Scientist: The target is a tetratricopeptide repeat protein from Myxococcota, possibly a single domain of it: MGIRAATCACLLIGVSLATTSQAQGTAKQDKPAKADSGAVKKDPDGLKGISPFWEAVNRGNSAYIARDYDKAITEFREAITKEPQNALGHYRMAEAQRAKGDLPAAEASLTDALRYAGNNPPLRAKIQFLMADLKEREKAYDDAIAKWTDYEGAAAKPESKAYAETAPERKKRIETWKQLVKDYGAVKARIAKRLAEDDKK

The starting nanobody, numbered sequentially along its chain, is: EVQLLESGGGLVQPGGSLRLSCAASGRTLSNFYLAWFRQAPGKERELVSEIFASGIAAYADSVKGRFTISRDNSKNTLYLQMNSLKPEDTAVYYCNADLTDGYYTLDYWGQGTLVTVSS

The predicted pose of the binder on its target:
């Protein structure tokens, strides 16, 4: 009954049917009438109705600005425990881990963030930018080129509000560097061959 | 191609313990989201516990404090330590491994291991 035909046609049809214009064309003036969650207590300092998730994110942001990256990571981890499926917590933790210089940890957190970023084009573009930048910083250049290609696709969507031209600029920088390394290697080989020939004398 | 193989299920008395294992072959799971799901007879499959690539773990309310999820990337294996087992924990337990990479999502499931909690 609910067995979908696998594959590509469903997504293309879904894109046609995903007439976001329909959702956009219903700009109703009402705010969502949410059921009272009852779980969130007001902050006595006047942060009314802020969820525990956002309280932790705010504390993490403050610690990050103060360059206390260990505290920032602790607070963003707390945010993640409150909303494990919210890409923002994972993304903020990755930023703090990157700033602390823990690139493997940042990469893991970005992978977790990407899992939940599909309905948020601006955040998805930011995540993919950092993934590409991390590969570049790790000098994993073939991987970095692949990640810049992913970013370029995300940034090409207008709703991402991202600058897509960063991707070809970074790829060109990587290709230039690879060529310089290759050229330097050829020079070293030529010098070593000449030295070996001189030793035969 | 990833294959996931669960083990460690069996019959245990209420209050007992079991440790489930999920061994992966074909690909390392180091950056995967990993999870345990379970399906009791006549019920829908439900999330029991999850562990993110970052190492953060989360649990369903019904198992918090009794179950512990962990991963050993060197052995390419996911674990679920189940303590203080109750009859309502009786189910087939499934290992899930999921990776999003670019616009590409990989989603793998094991065949399941039966846990029976009964006198």
């Amino acid at each position: 009954m609910g067995i979908r035909a696998a594959t590509c046609a469903c997504l293309l049809i879904g894109v046609s049917l995903a007439t976001t214009s329909q959702a956009q064309g219903t700009a109703k003036q009402d705010k969502p009438a949410k059921a009272d969650s009852g779980a969130v207590k007001k902050d006595p300092d006047g942060l009314k109705g802020i969820s525990p998730f956002w309280e932790a994110v705010n504390r993490g942001n403050s610690a990050y600005i103060a360059r206390d990256y260990d505290k920032a990571i602790t607070e963003f981890r707390e945010a993640i425990t409150k909303e494990p499926q919210n890409a923002l917590g994972h993304y903020r933790m990755a930023e703090a881990q990157r700033a602390k210089g823990d690139l493997p940890a940042a990469e893991a957190s970005l992978t977790d963030a990407l899992r939940y970023a599909g309905n948020n084009p601006p955040l998805r573009a930011k995540i993919q930018f950092l993934m590409a930048d991390l590969k570049e910083r790790e000098k994993a250049y073939d991987d970095a080129i692949a990640k810049w290609t992913d970013y370029e696709g995300a940034a090409a969507k207008p709703e991402s509000k991202a600058y897509a031209e960063t991707a070809p600029e970074r790829k060109k920088r990587i290709e230039t560097w690879k060529q310089l390394v290759k050229d330097y290697g050829a020079v070293k080989a030529r010098i070593a061959k000449r030295l070996a020939e001189d030793d035969k004398k | 191609e990833v294959q996931l193989l669960e083990s460690g299920g069996g019959l245990v008395q209420p209050g007992g313990s079991l440790r489930l294992s999920c061994a992966a072959s074909g690909r390392t799971l180091s950056n995967f989201y990993l999870a345990w799901f379970r399906q009791a007879p006549g019920k829908e499959r439900e999330l029991v516990s999850e562990i993110f690539a970052s190492g953060i773990a989360a649990y369903a309310d019904s198992v918090k404090g009794r179950f512990t999820i962990s991963r050993d990337n060197s052995k390419n294996t996911l674990y679920l330590q189940m303590n203080s087992l109750k009859p309502e924990d009786t189910a087939v337990y499934y290992c899930n491994a999921d990776l999003t990479d670019g616009y590409y999502t990989l989603d793998y499931w094991g065949q399941g291991t039966l846990v029976t909690v009964s006198s």

Colleague: All structures and outcomes here come from computation, and none from experimental measurement.

Scientist: Would the binder's Asn31Glu variant be preferred over the starting design for engaging the target?

Colleague: No, the starting design is predicted to bind far better. Asn31, in CDR1, only grazes the target's Glu107, Ala108 and Thr111, and with glutamate the binder has no reliable placement. Repulsion from Glu107 may contribute.

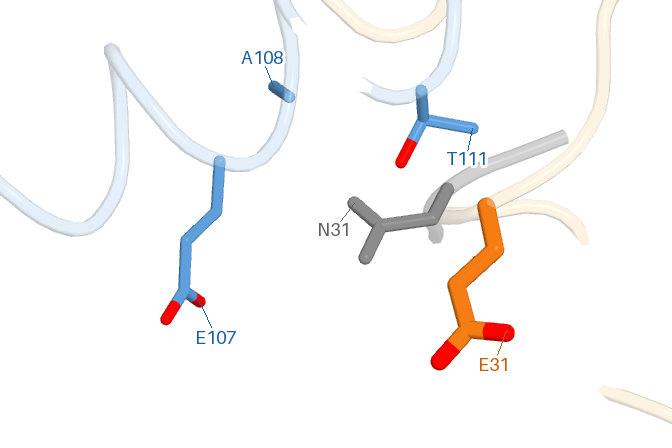
Asn31Glu near Glu107, Ala108 and Thr111, with the old side chain gray, the new one orange and target residues blue. The close-ups each come from a single predicted structure, whose polar contacts are dashed; only those that persist from model to model count as bonds in the text.

Scientist: Does Tyr33Glu with Gly102Arg favour binding or disfavour it?

Colleague: The prediction strongly disfavours it. Tyr33 in CDR1 rests against the target's Arg115, and the backbone of Gly102 in CDR3 hydrogen-bonds to the target's Arg124. The variant's position becomes uncertain. A bulky positive side chain beside Arg124 could be unwelcome, but either mutation might be responsible.

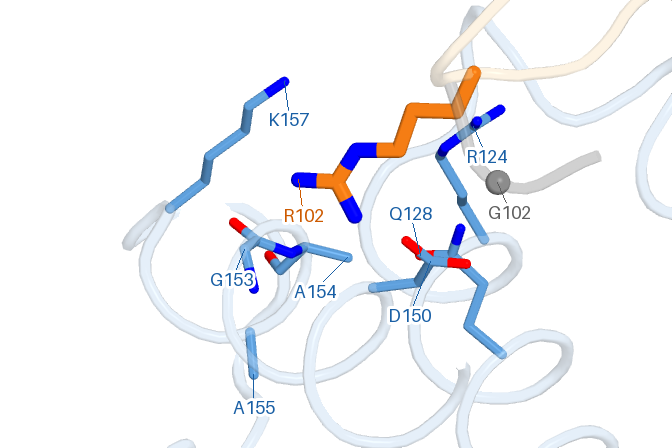
Gly102Arg laid onto the earlier pose, near the target's Arg124, Gln128 and Asp150.

Scientist: Does Tyr33Ile raise, lower or preserve binding?

Colleague: It raises predicted binding, and this design becomes the running best. Where tyrosine leans only on Arg115, isoleucine fits against the target's Asp112, Arg115 and Tyr116. The binder shifts, and its Glu50 gains a hydrogen bond to Tyr116. A compact, nonpolar side chain probably lets it settle more snugly on this helix.

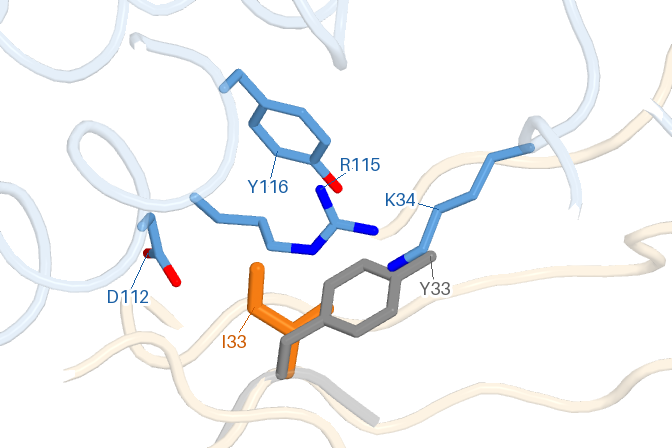
Tyr33Ile with the old binder laid onto the new pose, beside the target's Asp112, Arg115 and Tyr116.

Scientist: With Ile33 carried forward, what would you expect from Ser54Tyr and Thr100Ser?

Colleague: Expect much weaker binding. Ser54 in CDR2 hydrogen-bonds to the target's Asp112 through backbone and side chain, while Thr100 in CDR3 lies against the target's Leu114 and Arg115. No dependable complex emerges. Tyrosine may be too large for serine's place, and Thr100Ser removes a methyl group that could help packing.

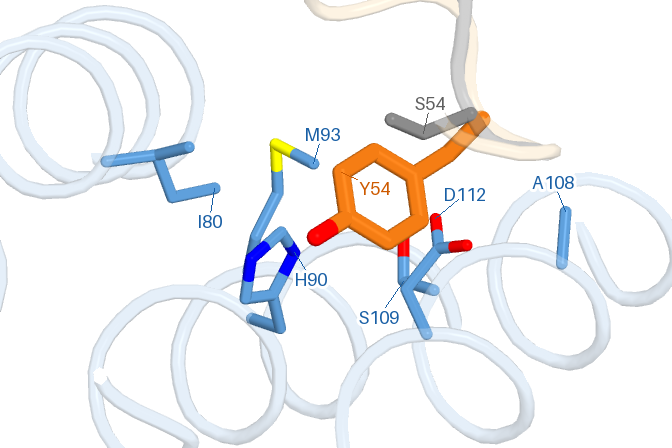
Ser54Tyr laid onto the earlier pose, near the target's Met93, Ser109 and Asp112.

Scientist: Do Ile33Glu and Tyr104Gln bring about stronger binding than the running best?

Colleague: No, predicted binding weakens greatly. Glu33 forms a salt bridge with Arg115 and a hydrogen bond to Tyr116, but gives up isoleucine's contact with Asp112. The binder moves, parting its Thr100 from Leu114 and its Asp101 from the target's Lys147 and Asp150. Position 104 in CDR3 makes no lasting contact in either form. The new polar bonds apparently cannot make up for the altered fit.

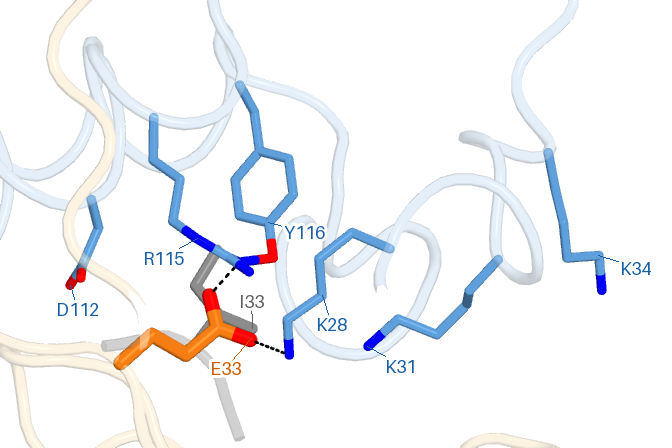
Ile33Glu beside the target's Asp112, Arg115 and Tyr116.

Scientist: Would Gly102Glu be preferred over the running best?

Colleague: No, the running best is predicted to bind far better. Glycine's backbone bonds to Arg124, whereas the glutamate variant cannot be placed with confidence. Although glutamate might seem a natural partner for arginine, the target's Asp150 is also close, and the loop may lack room for a long, charged side chain.

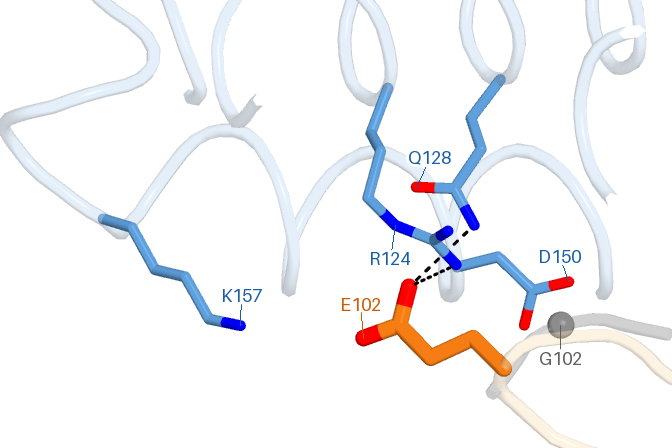
Gly102Glu near the target's Arg124, Gln128, Asp150 and Lys157.

Scientist: Do Phe52Asn and Ala58Asp, both in CDR2, favour binding or disfavour it?

Colleague: They heavily disfavour it in the model. Phe52 nestles among the target's Pro84, His90, Asp112 and Tyr116, and Ala58 also touches Pro84. The variant finds no convincing pose. Both mutations put polar groups where nonpolar ones meet the target's rings, which plausibly spoils the packing.

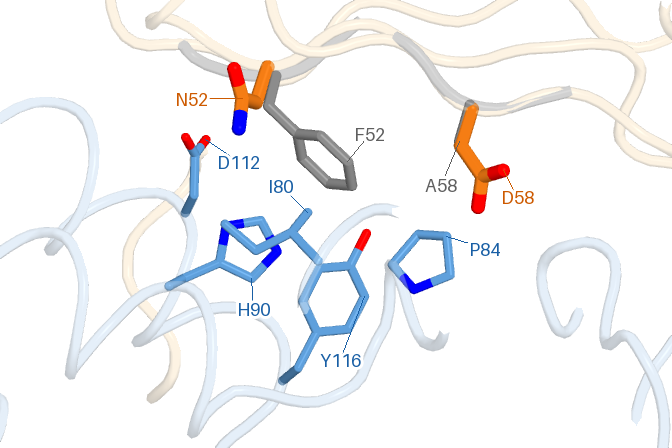
Phe52Asn and Ala58Asp laid onto the earlier pose, near the target's Pro84, His90 and Tyr116.

Scientist: Do Gly102Ala and Tyr103Gly raise, lower or preserve binding?

Colleague: They roughly preserve predicted binding, so the running best stays. Tyr103 in CDR3 lies against Asp150 and hydrogen-bonds to the target backbone at Asp150 and Ala154, and glycine keeps none of this. Ala102 trades the Arg124 bond for packing against Asp150. The pose shifts, and the binder's Phe37, Asn96 and Asp98 lose the target's Lys31. These contacts may be dispensable, or alanine may compensate.

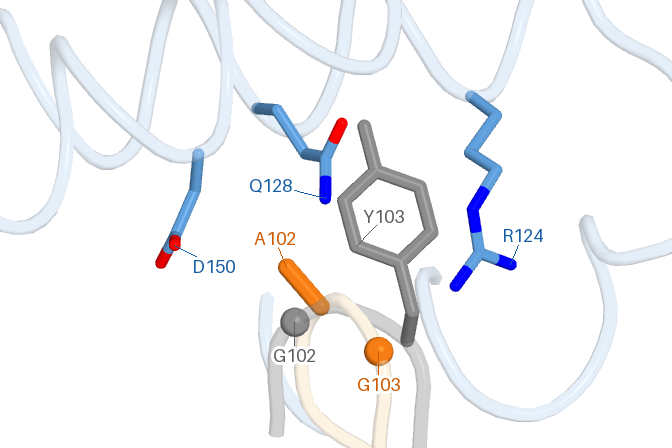
Gly102Ala and Tyr103Gly with the old binder laid onto the new pose, near the target's Arg124, Gln128 and Asp150.

Scientist: What would you expect if Ser54Pro and Leu99Phe were applied?

Colleague: Expect far weaker binding. Proline has neither the hydroxyl nor the backbone NH that serine can offer Asp112. Leu99 in CDR3 only brushes the target's Thr111, and phenylalanine adds bulk there. The binder's placement becomes unreliable, and I suspect proline, though it isn't tried alone.

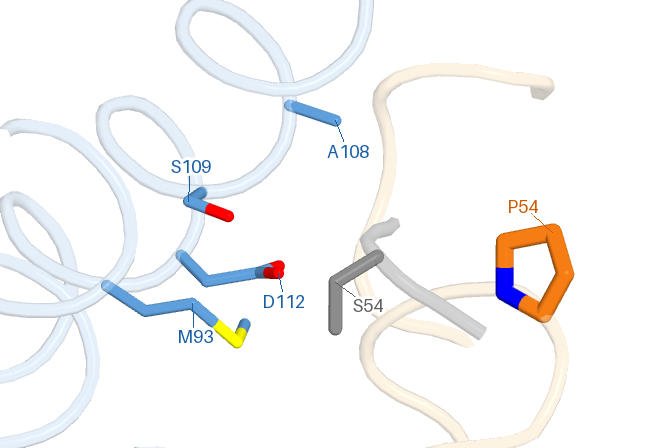
Ser54Pro laid onto the earlier pose, near the target's Ala108, Ser109 and Asp112.

Scientist: Does Ser54Leu with Thr100Ile bring about stronger binding?

Colleague: No, modelled binding drops sharply, with no trustworthy pose. Leucine cannot replace serine's side-chain bond to Asp112. Isoleucine might seem suited to threonine's place against Leu114 and Arg115, but any benefit or harm is hidden by the pairing.

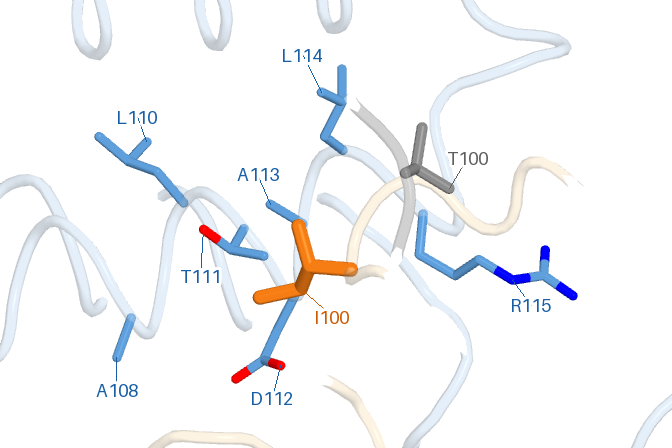
Thr100Ile laid onto the earlier pose, near the target's Thr111, Leu114 and Arg115.

Scientist: Would the binder's Asn31Asp variant be preferred over the running best?

Colleague: No, the running best is predicted to bind much better. Asn31 now just skims Thr111, yet aspartate leaves the binding arrangement unresolved. So faint a contact doesn't explain that. Since glutamate also fares badly, negative charge here seems the likeliest problem.

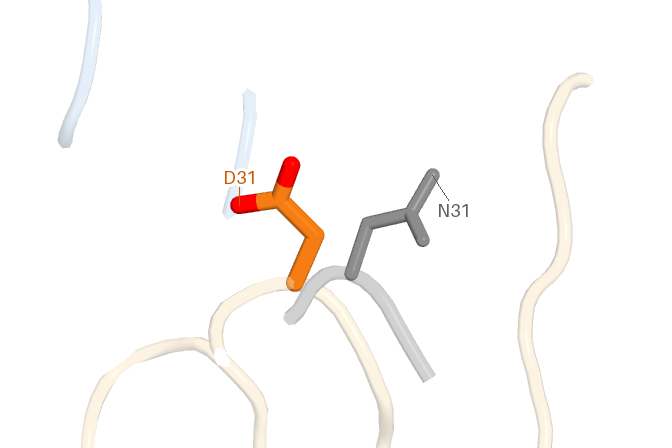
Asn31Asp, with no target residue close enough to be drawn.

Scientist: Does Phe52Leu with Thr100Val favour binding or disfavour it?

Colleague: It strongly disfavours predicted binding, and no clear pose survives. Leucine stays hydrophobic but lacks the flat ring that sits among Pro84, His90 and Tyr116. Valine keeps threonine's shape beside Leu114 and Arg115 but lacks its hydroxyl. Hydrophobicity alone seems insufficient for at least one of these positions.

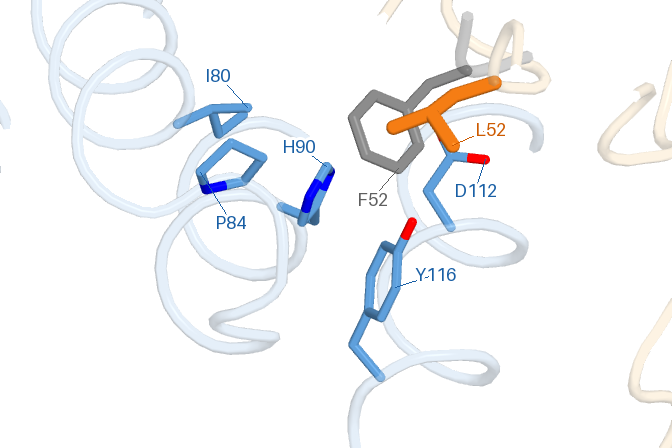
Phe52Leu among the target's Pro84, His90, Asp112 and Tyr116.

Scientist: Do Phe52His and Asp98Tyr raise, lower or preserve binding?

Colleague: They lower it substantially in the prediction. Histidine offers Phe52's neighbours a smaller, more polar ring. Tyrosine removes the salt bridges from Asp98, in CDR3, to the target's Lys31 and Arg115, and adds bulk. The variant doesn't dock convincingly, and either mutation could be the cause.

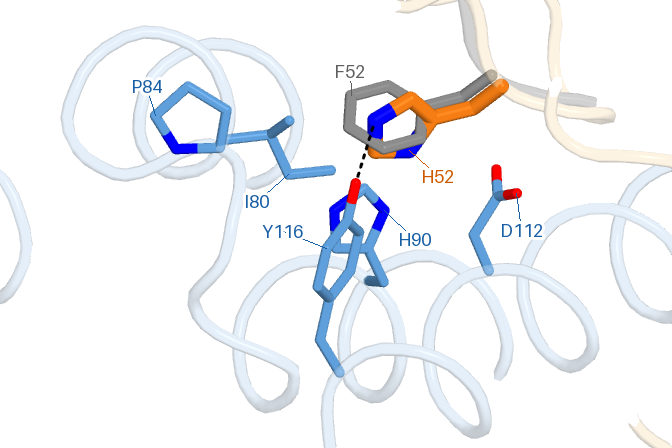
Phe52His among the target's Pro84, His90, Asp112 and Tyr116.

Scientist: What would you expect from Ile33Lys together with Ser54Met?

Colleague: Expect much weaker binding, with the pose in doubt. Lysine brings positive charge to where isoleucine rests against Arg115, and methionine removes the hydroxyl that bonds to Asp112. Both could disturb the grip on the same target helix.

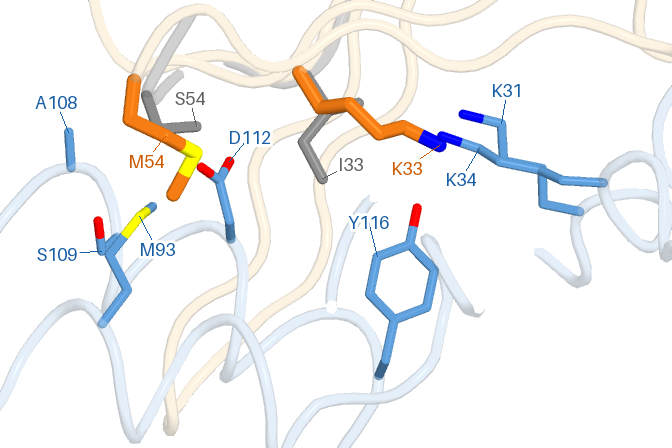
Ile33Lys and Ser54Met laid onto the earlier pose, near the target's Lys34, Met93, Asp112 and Tyr116.

Scientist: Do Ser54Ala and Asn96Leu bring about stronger binding?

Colleague: No, computed binding weakens greatly, and the binder has no assured position. Alanine is small, so crowding is unlikely, but it cannot make serine's side-chain bond to Asp112. Leucine likewise removes the hydrogen bond from Asn96, in CDR3, to the target's Lys31. The result fits a need for serine's hydroxyl without isolating it.

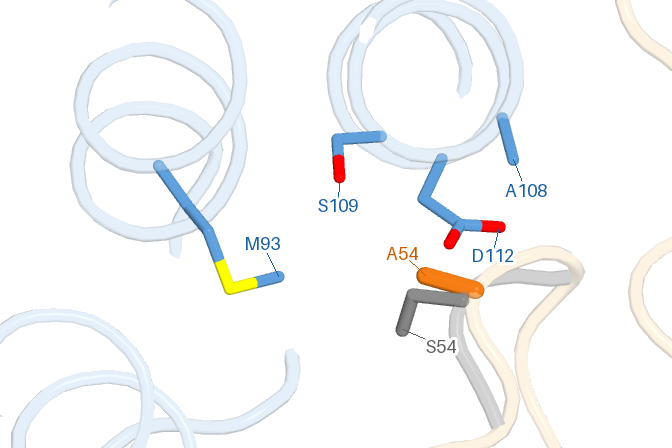
Ser54Ala near the target's Met93, Ala108, Ser109 and Asp112.

Scientist: Would a design with Asp98Val and Asp101Thr be preferred over the running best?

Colleague: Yes, it is predicted to bind better and becomes the running best. Val98 still lies against Arg115, without the salt bridges to it and the target's Lys31. Thr101 only grazes Leu114, giving up Asp101's salt bridge to Lys147 but also its like-charge encounter with Asp150. As the binder shifts, its Phe37 and Asn96 lose Lys31 too. Less repulsion, or less charge to strip of water, may outweigh those losses, though neither mutation can claim sole credit.

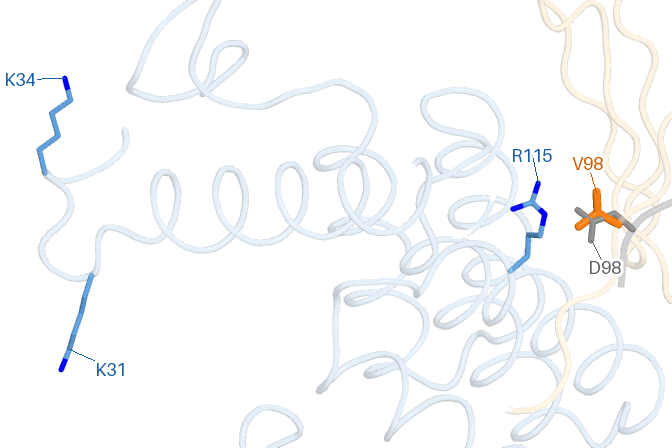
Asp98Val near the target's Lys31, Lys34 and Arg115.

Scientist: With those carried forward, do Ala53Val and Gly102Ala favour binding or disfavour it?

Colleague: They favour predicted binding, giving a new running best. In CDR2, Val53 keeps alanine's Ala108 contact and backbone bond to Asp112, and adds packing against Thr111 and Asp112. Ala102 retains the Arg124 bond and now touches Asp150. With a shift in pose, the binder's Tyr103 gains a hydrogen bond to Asp150 and loses that to Ala154's backbone. Modest nonpolar additions probably fill gaps, although their separate shares are unknown.

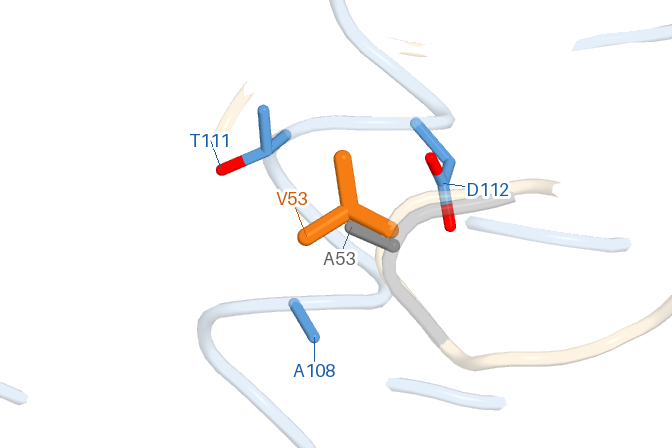
Ala53Val against the target's Ala108, Thr111 and Asp112.

Scientist: On that design, do Ser54Asn and Ala58Gly raise, lower or preserve binding?

Colleague: They lower predicted binding by a wide margin. Asn54 keeps the bonds to Asp112, adds one to the target's Ser109, and presses against Ala108 and Ser109. Gly58 retains only a trace of alanine's contact with Pro84, and the binder shifts. The contacts don't readily explain so large a drop, but a tight fit at 54 or lost packing at 58 may contribute.

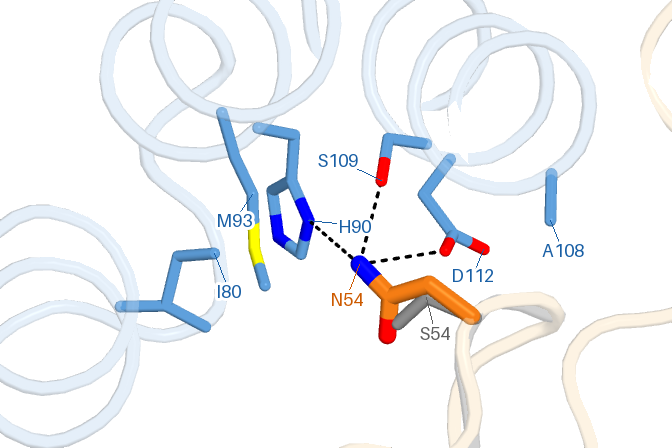
Ser54Asn near the target's Ala108, Ser109 and Asp112.

Scientist: Which design is best overall?

Colleague: The one carrying Tyr33Ile, Ala53Val, Asp98Val, Asp101Thr and Gly102Ala. It is predicted to bind far better than the start, with a confidently modelled interface: EVQLLESGGGLVQPGGSLRLSCAASGRTLSNFILAWFRQAPGKERELVSEIFVSGIAAYADSVKGRFTISRDNSKNTLYLQMNSLKPEDTAVYYCNAVLTTAYYTLDYWGQGTLVTVSS

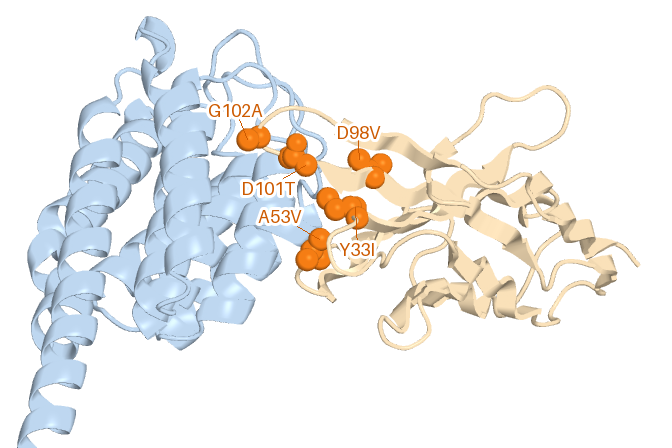
The final complex, with the target pale blue, the binder pale orange and side chains that differ from the start as orange spheres.

Scientist: So what does this target want from a binder?

Colleague: The predictions favour close, mostly nonpolar packing around its Asp112, Arg115 and Tyr116. On the binder, that means compact, branched side chains at Ile33, Val53 and Val98, with Thr100 against Leu114 and Arg115. Phe52 supplies an aromatic ring among Pro84, His90 and Tyr116, Ala58 covers Pro84, and Ile56 meets the target's Arg77, Ile80 and Met93.

The favoured polar anchors are the small Ser54 hydroxyl and the CDR2 backbone bonding to Asp112, and the binder's Glu50 bonding to the target's Gln85 and Tyr116. In CDR3, a neutral residue at 101 and a small one at 102 suit the area around Arg124 and Asp150, while Tyr103 looks less essential.

The predictions argue against acidic residues at binder position 31, charge at 33 or 102, and replacing Phe52 or Ser54, although the evidence against changes at 33, 52 and 54 comes from paired mutations. On this surface, they favour a snug fit over extra salt bridges.